# Reviewing a minibinder for an immunity protein 35 domain

A phenylalanine, set between a glycine and a run of prolines, stands out in a binding site made largely of loops. The target is an immunity protein 35 domain-containing protein from Streptosporangiales, and the binder is a 91-residue helical miniprotein.

Target sequence: MDIKHARTLAERYLTENSPPSRPTALFEDDLVEDHGWCFVFPWNTARYVETRNMADIIGPGFGPIVVVKKSGETWMMSGFPPPEQQLSAYAASHGISDEGGA

Starting binder: MSEKLKEIEELVEKVASMGSPAPASDKKDIARKLFEKMQEGNPDVQEALDLLIEMLKILKEIEDAGGPTDEQMARLRELFERFVEVMEKLQ

Co-folded model of the target and the binder:
Amino acid sequence: MDIKHARTLAERYLTENSPPSRPTALFEDDLVEDHGWCFVFPWNTARYVETRNMADIIGPGFGPIVVVKKSGETWMMSGFPPPEQQLSAYAASHGISDEGGA
Amino acid sequence: MSEKLKEIEELVEKVASMGSPAPASDKKDIARKLFEKMQEGNPDVQEALDLLIEMLKILKEIEDAGGPTDEQMARLRELFERFVEVMEKLQ
């Protein structure tokens, strides 16, 4: 799937999993990471995305949103461990990165 | 001088890589601001750096244990809130 479709899934996920008291948003598409088998979307409070002021930044314990290109599976990574480790674990358990050429 | 900026960048990157969904460019901006304020002699910079160091100690404990406790997460949130307050003063 392309980045526009993946962004729609990531925005829906973020909205459905955010408290109504703290609106959230994704950053611009040029900050999205393409890992071949997935897109990784950075996000924050809607105010931080707009202002980039530290007062608006979300606190610790959250990770970026992953969208799997083939399936459309979407989730927010945990704040721990580092995102690269979480992606590698998912890929290994699903046979993705070593067979991504298929 | 450039060595000190690099040290600050590494500290911010280590802390942020384990707990923030913000993009990497924002982490570099934080480090640059801290360095600039340090060069200006702002006394609040040391408090900001001490807070980052304390958060990193907790993150290393979490990594060594294979996951965070509720107490460790509460402590991280407390330190982060204070760090944000200090950074606002540095504006």

All structures are predicted, and every effect reflects a computed assessment of the interface, not a measurement. Each design changes the template, meaning the best binder so far.

## 1. I62Y and E88Y

Binder I62 rests against target F80, and binder E88 against target A55. Changing both to tyrosine likely leaves complex formation unaffected. Both contacts persist and binder Y88 also reaches target N53, apparently adding little. The starting binder remains the template.

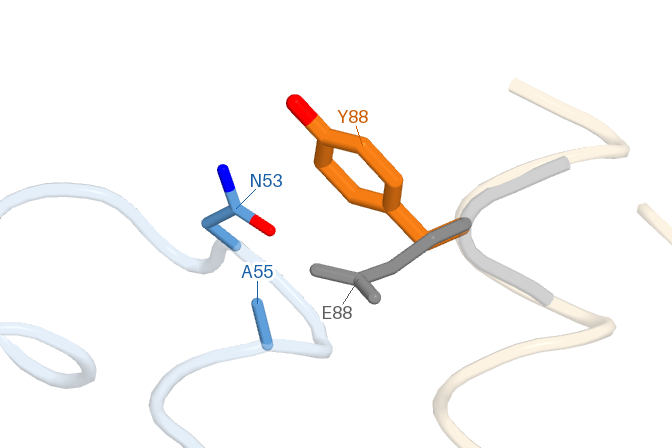
E88Y, with the old side chain gray, the new one orange, and target N53 and A55 blue. Throughout, dashed lines are the polar contacts of just the one model drawn; the text counts only contacts that most of the models share.

## 2. A22I and A24K

Binder A22, in the loop after helix 1, grazes target F27, Y48 and their neighbors, while binder A24 has no steady partner. For the A22I and A24K variant, we'd expect stronger binding than the template's. The isoleucine meets target Y48 and the lysine meets target E33, so nonpolar packing, complementary charge or both may help. Both changes carry forward.

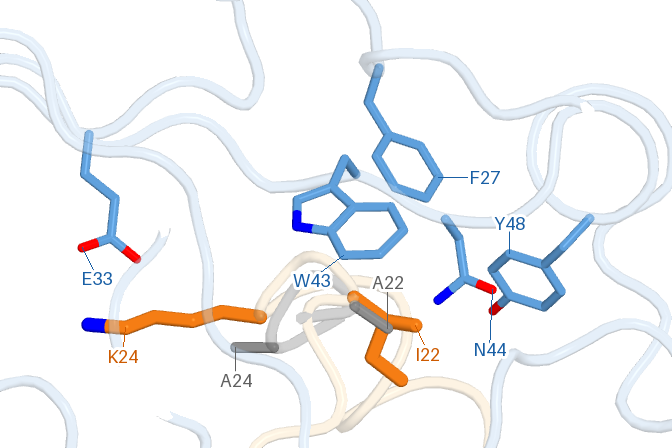
A22I and A24K with target F27, E33 and Y48.

## 3. V84D

Binder V84, on helix 4, contacts target M54 and A55. The V84D change decreases predicted affinity and is dropped. Aspartate keeps only M54, and its charge probably suits this nonpolar patch poorly.

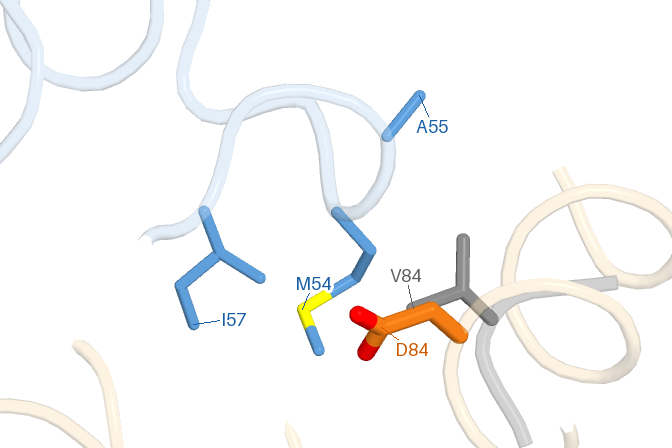
V84D with target M54, A55 and I57.

## 4. V84I

The same valine, against target M54 and A55, now becomes isoleucine. Predicted binding is flat, so valine stays. Isoleucine holds M54 and trades A55 for target I57, apparently an even exchange.

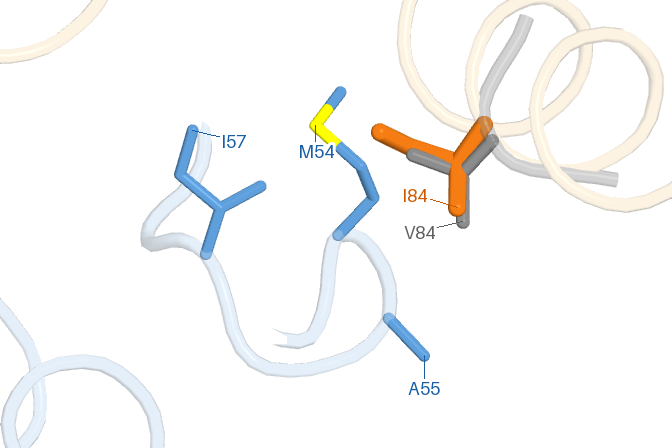
V84I with target M54, A55 and I57.

## 5. S17N

Binder S17, ending helix 1, only brushes target G79, P82 and P83. S17N likely makes no difference to complex formation and is not kept. Asparagine stays just as peripheral, which may explain the indifference.

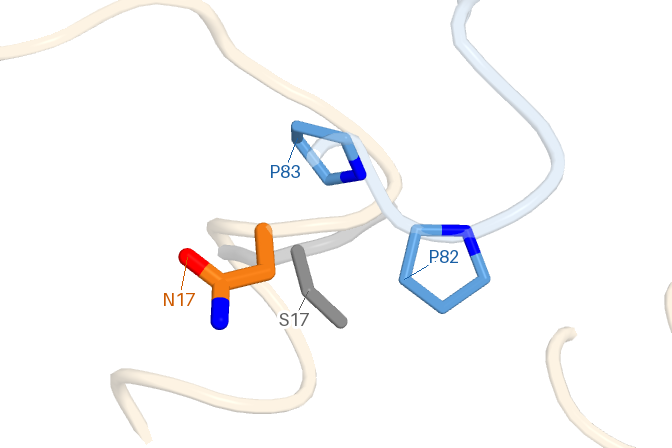
S17N with target P82 and P83.

## 6. S20I and E63L

Binder loop residue S20 skims target I57, I58 and F62; binder E63, on helix 3, skims target P82 and Q85. With S20I and E63L, we'd expect tighter binding. The isoleucine lies against target P60 and forms a backbone hydrogen bond with target F62, while the leucine meets target P81. Binder G19 also gains a backbone bond to target G79. Either new side chain could help by covering nonpolar surface, and both join the template.

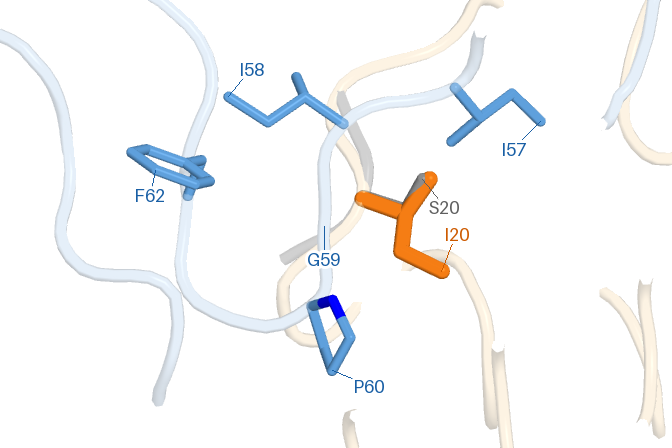
S20I with target I57, P60 and F62.

## 7. M18L and P21S

Binder M18 lies against target F80 and P82. Binder P21 nestles among target W43, F62, G63 and P64, with a backbone bond to W43. Together, M18L and P21S lower predicted affinity, and neither is kept. Both new residues make hydrogen bonds, but the leucine loses methionine's packing and the serine retains packing only with W43. The polar contacts apparently cannot compensate.

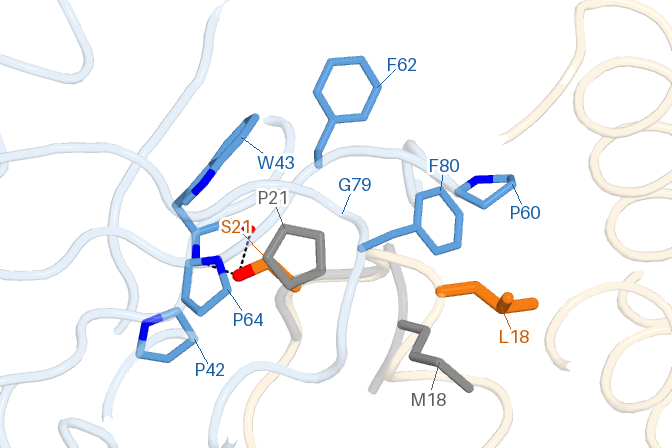
M18L and P21S with target W43, F62, P64 and F80.

## 8. I22V

Binder I22, touching target Y48, is shortened to valine. The prediction is level binding, so isoleucine stays. Valine keeps Y48 and adds target I57, suggesting that either branched side chain fits.

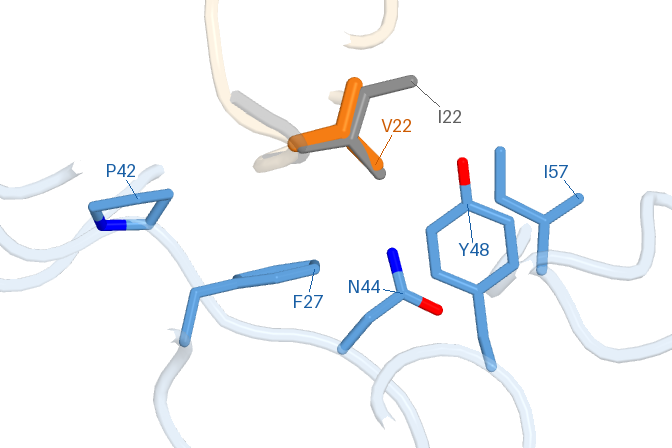
I22V with target F27, Y48 and I57.

## 9. P21Y and I62W

Binder P21 sits between target W43 and P64, and binder I62 touches target F80. P21Y with I62W likely disfavors complex formation strongly, and the template stands. The tryptophan keeps its partner, but the tyrosine loses W43, and binder G19 loses backbone bonds to target F62 and G79. A bulky ring displacing the loop is plausible, though the two changes are not separated.

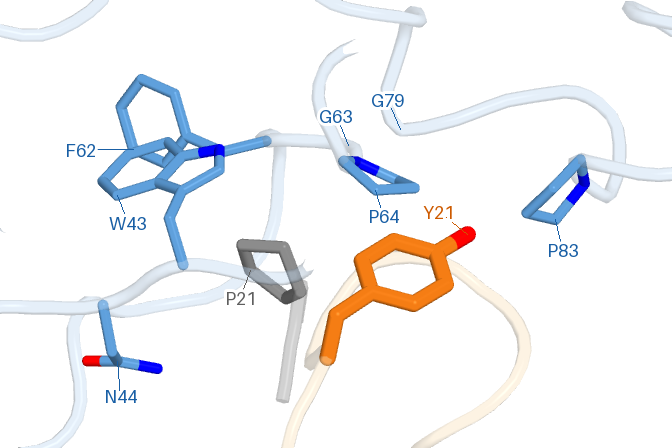
P21Y with target W43, F62, P64 and P83.

## 10. M18L

Binder M18, against target F80 and P82, now changes alone. For M18L, we'd expect weaker binding than the template's, so methionine stays. Leucine makes a backbone bond to target G61 but loses both packing partners, probably because it lacks methionine's reach and flexibility.

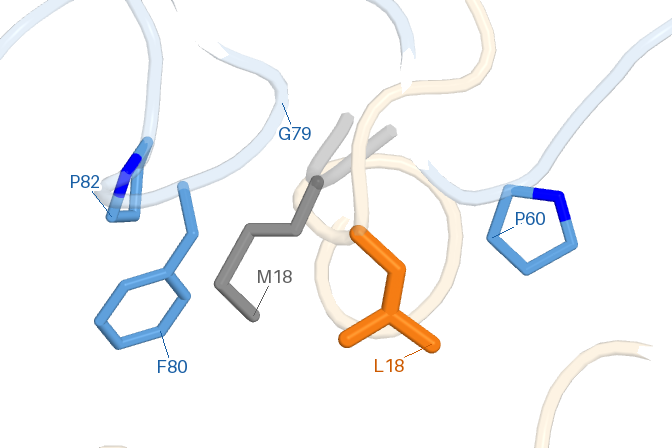
M18L with target G79, F80 and P82.

## 11. D26V

Binder D26, on helix 2, hydrogen bonds to target Y48 and forms a salt bridge with target R52. The D26V change increases predicted affinity and enters the template. Valine gives up both polar links to lie against Y48, while binder I22 shifts from that tyrosine to target F27. Nonpolar packing may be worth more here than polar pairs that compete with water.

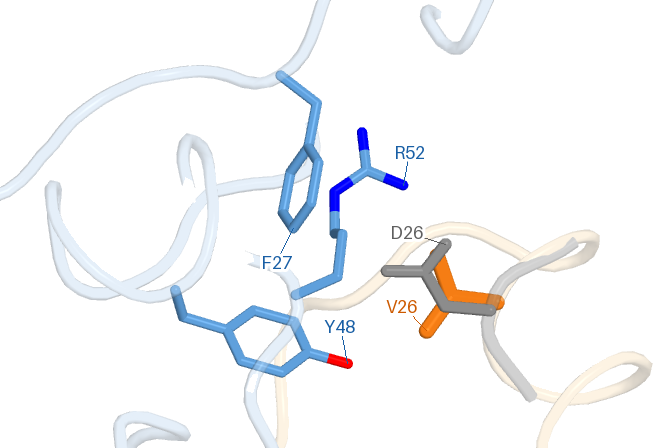
D26V with target F27, Y48 and R52.

## 12. L59R and E88F

Binder L59, on helix 3, contacts target F80, and binder E88 contacts target A55. The call for L59R with E88F is that predicted binding is sharply down, so neither is kept. Both contacts vanish, as does the backbone bond from binder I20 to target F62. Arginine may disrupt the nonpolar cluster around target F80, but either change could be responsible.

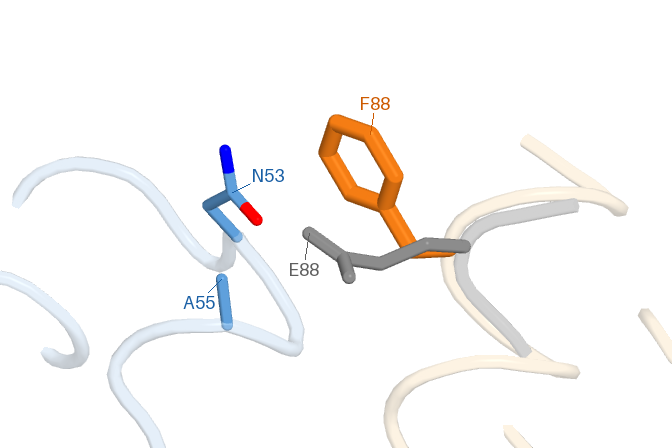
E88F with target N53 and A55.

## 13. R77I

In this template, binder R77 on helix 4 only grazes target P60. R77I likely leaves complex formation unaffected, and arginine stays. Isoleucine also makes only glancing contact, so there seems little to gain or lose.

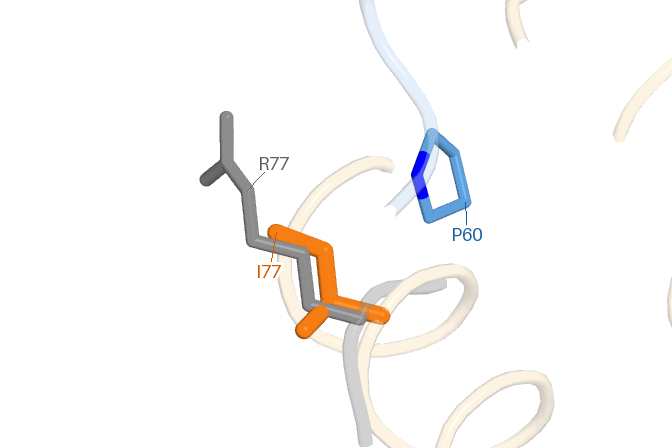
R77I with target P60.

## 14. P21S and V84I

Binder P21 fits against target W43 and F62 through P64, while binder V84 touches target M54. For P21S with V84I, we'd expect much weaker binding, and both are set aside. Serine hydrogen bonds to target W43 and N44 but loses the other packing, and binder I20, I22 and V26 each shed a contact. Because V84I alone is neutral on an earlier template, serine is the likelier cause.

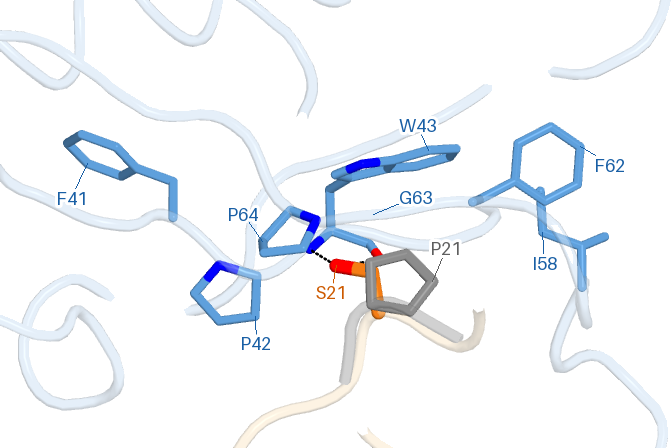
P21S with target W43, F62, G63 and P64.

## 15. G19Q and P21W

Binder G19 makes backbone bonds to target G61, F62 and G79, and binder P21 makes one to target W43. G19Q and P21W together greatly decrease predicted affinity and are dropped. Glutamine still bonds to G61 and G79 but not F62, tryptophan loses W43, and binder M18 leaves both its partners. The loop probably cannot seat this much bulk, though each change's share is unknown.

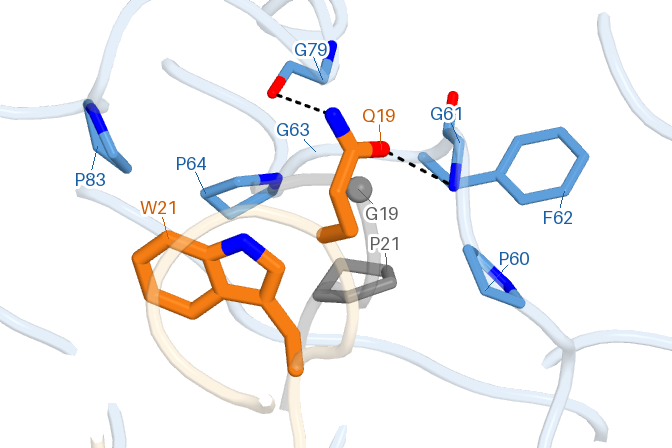
G19Q and P21W with target G61, F62, P64 and G79.

## 16. P68W

Binder P68, in the loop before helix 4, touches target F80. For P68W, predicted binding is down, so proline stays. Tryptophan keeps the contact but binder M18 loses its own to that ring, suggesting crowding.

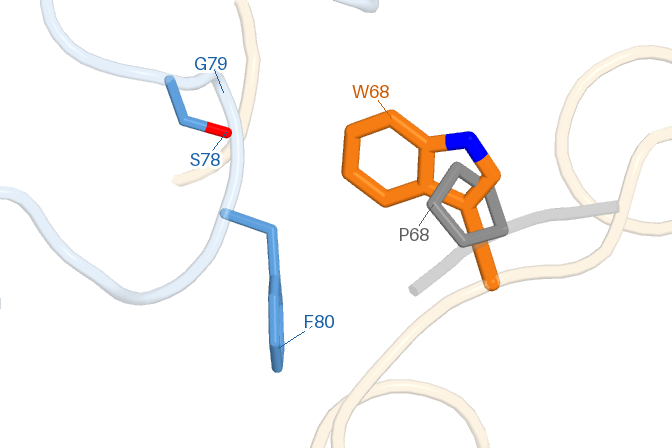
P68W with target S78, G79 and F80.

## 17. I62V and V84L

Binder I62 and V84 contact target F80 and M54, respectively. I62V with V84L likely disfavors complex formation, and the template holds. Both positions keep their partners, so local contacts do not explain the result. Binder I20, I22 and V26 each lose a contact, perhaps through a shift in seating.

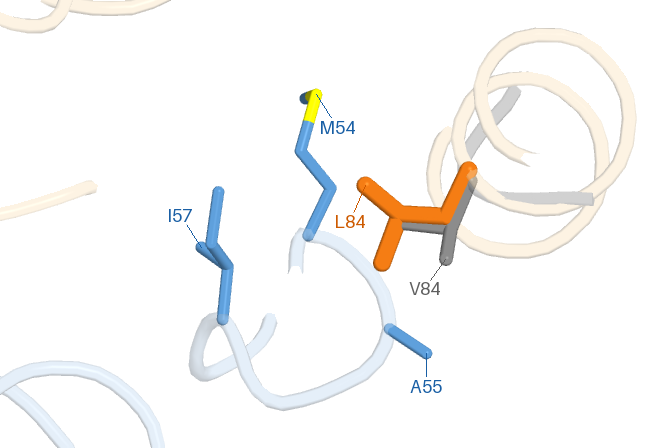
V84L with target M54, A55 and I57.

## 18. V26D and M87V

Binder V26 rests on target Y48, and binder M87 on target M54. For V26D with M87V, we'd expect weaker binding, so neither carries forward. Aspartate restores the polar links to target Y48 and R52, and the new valine keeps M54. The result agrees with design 11, although M87V may contribute.

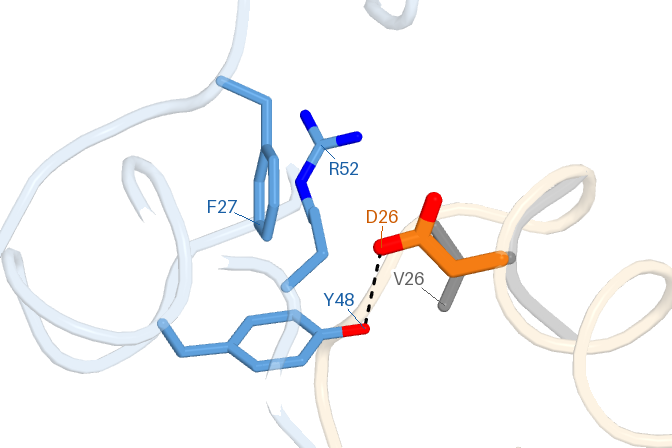
V26D with target F27, Y48 and R52.

## 19. V26S and L76M

Binder V26 contacts target Y48, while binder L76 skims target P60 and F80. V26S and L76M together reduce predicted affinity and are not kept. Serine scarcely reaches Y48 and methionine remains marginal. Lost valine packing is the likelier reason, though it is not isolated here.

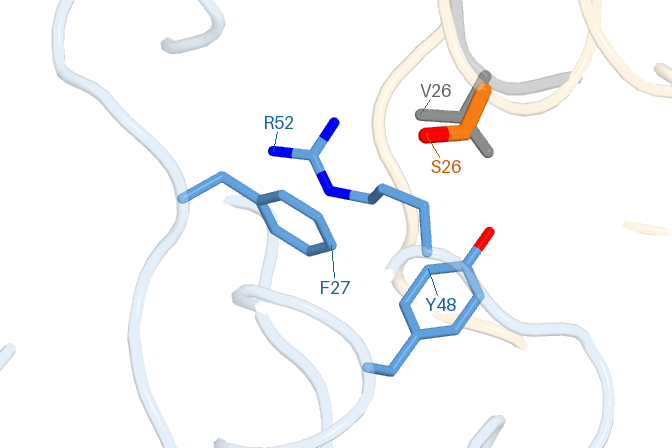
V26S with target F27, Y48 and R52.

## The best design and what the target wants

Design 11 ranks highest. It carries S20I, A22I, A24K, D26V and E63L, and has a confidently modelled interface with far better predicted binding than the start.

Final binder: MSEKLKEIEELVEKVASMGIPIPKSVKKDIARKLFEKMQEGNPDVQEALDLLIEMLKILKEILDAGGPTDEQMARLRELFERFVEVMEKLQ

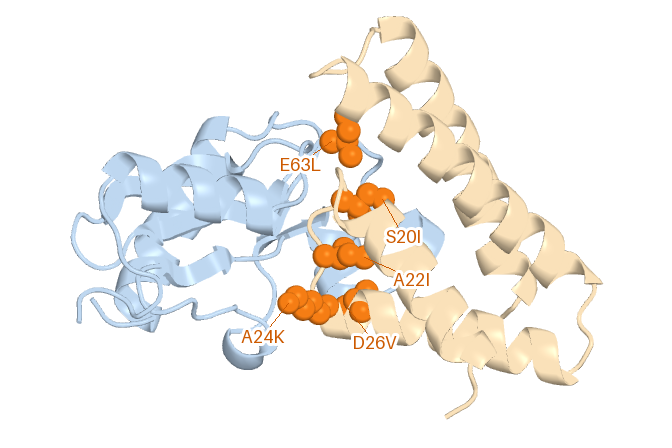
The final complex, with the target pale blue, the binder pale orange and side chains that differ from the start as orange spheres.

The predictions favor a binder loop, residues 18 to 23, that pairs backbone hydrogen bonds with close nonpolar packing. Binder M18 reaches target F80 and P82, while binder G19, I20 and P21 bond to the target backbone. Binder I22 and P23 cover target F27, and valine appears to serve equally at position 22. Just beyond the loop, binder position 26 favors valine against target Y48 over a salt-bridging aspartate.

Two nonpolar clusters support the loop. Binder L59, I62, P68 and M73 surround target F80, with binder L63 on target P81. On helix 4, binder F83, V84 and M87 gather around target M54, while the binder's own F80 covers target I57, G59 and P60.

The predictions argue against leucine at binder position 18, tryptophan at 68 and aspartate at 84. Every design replacing binder P21 also ranks lower, although always alongside a second change, so proline is the safer choice. An added hydrogen bond is a poor reason to give up packing at this site.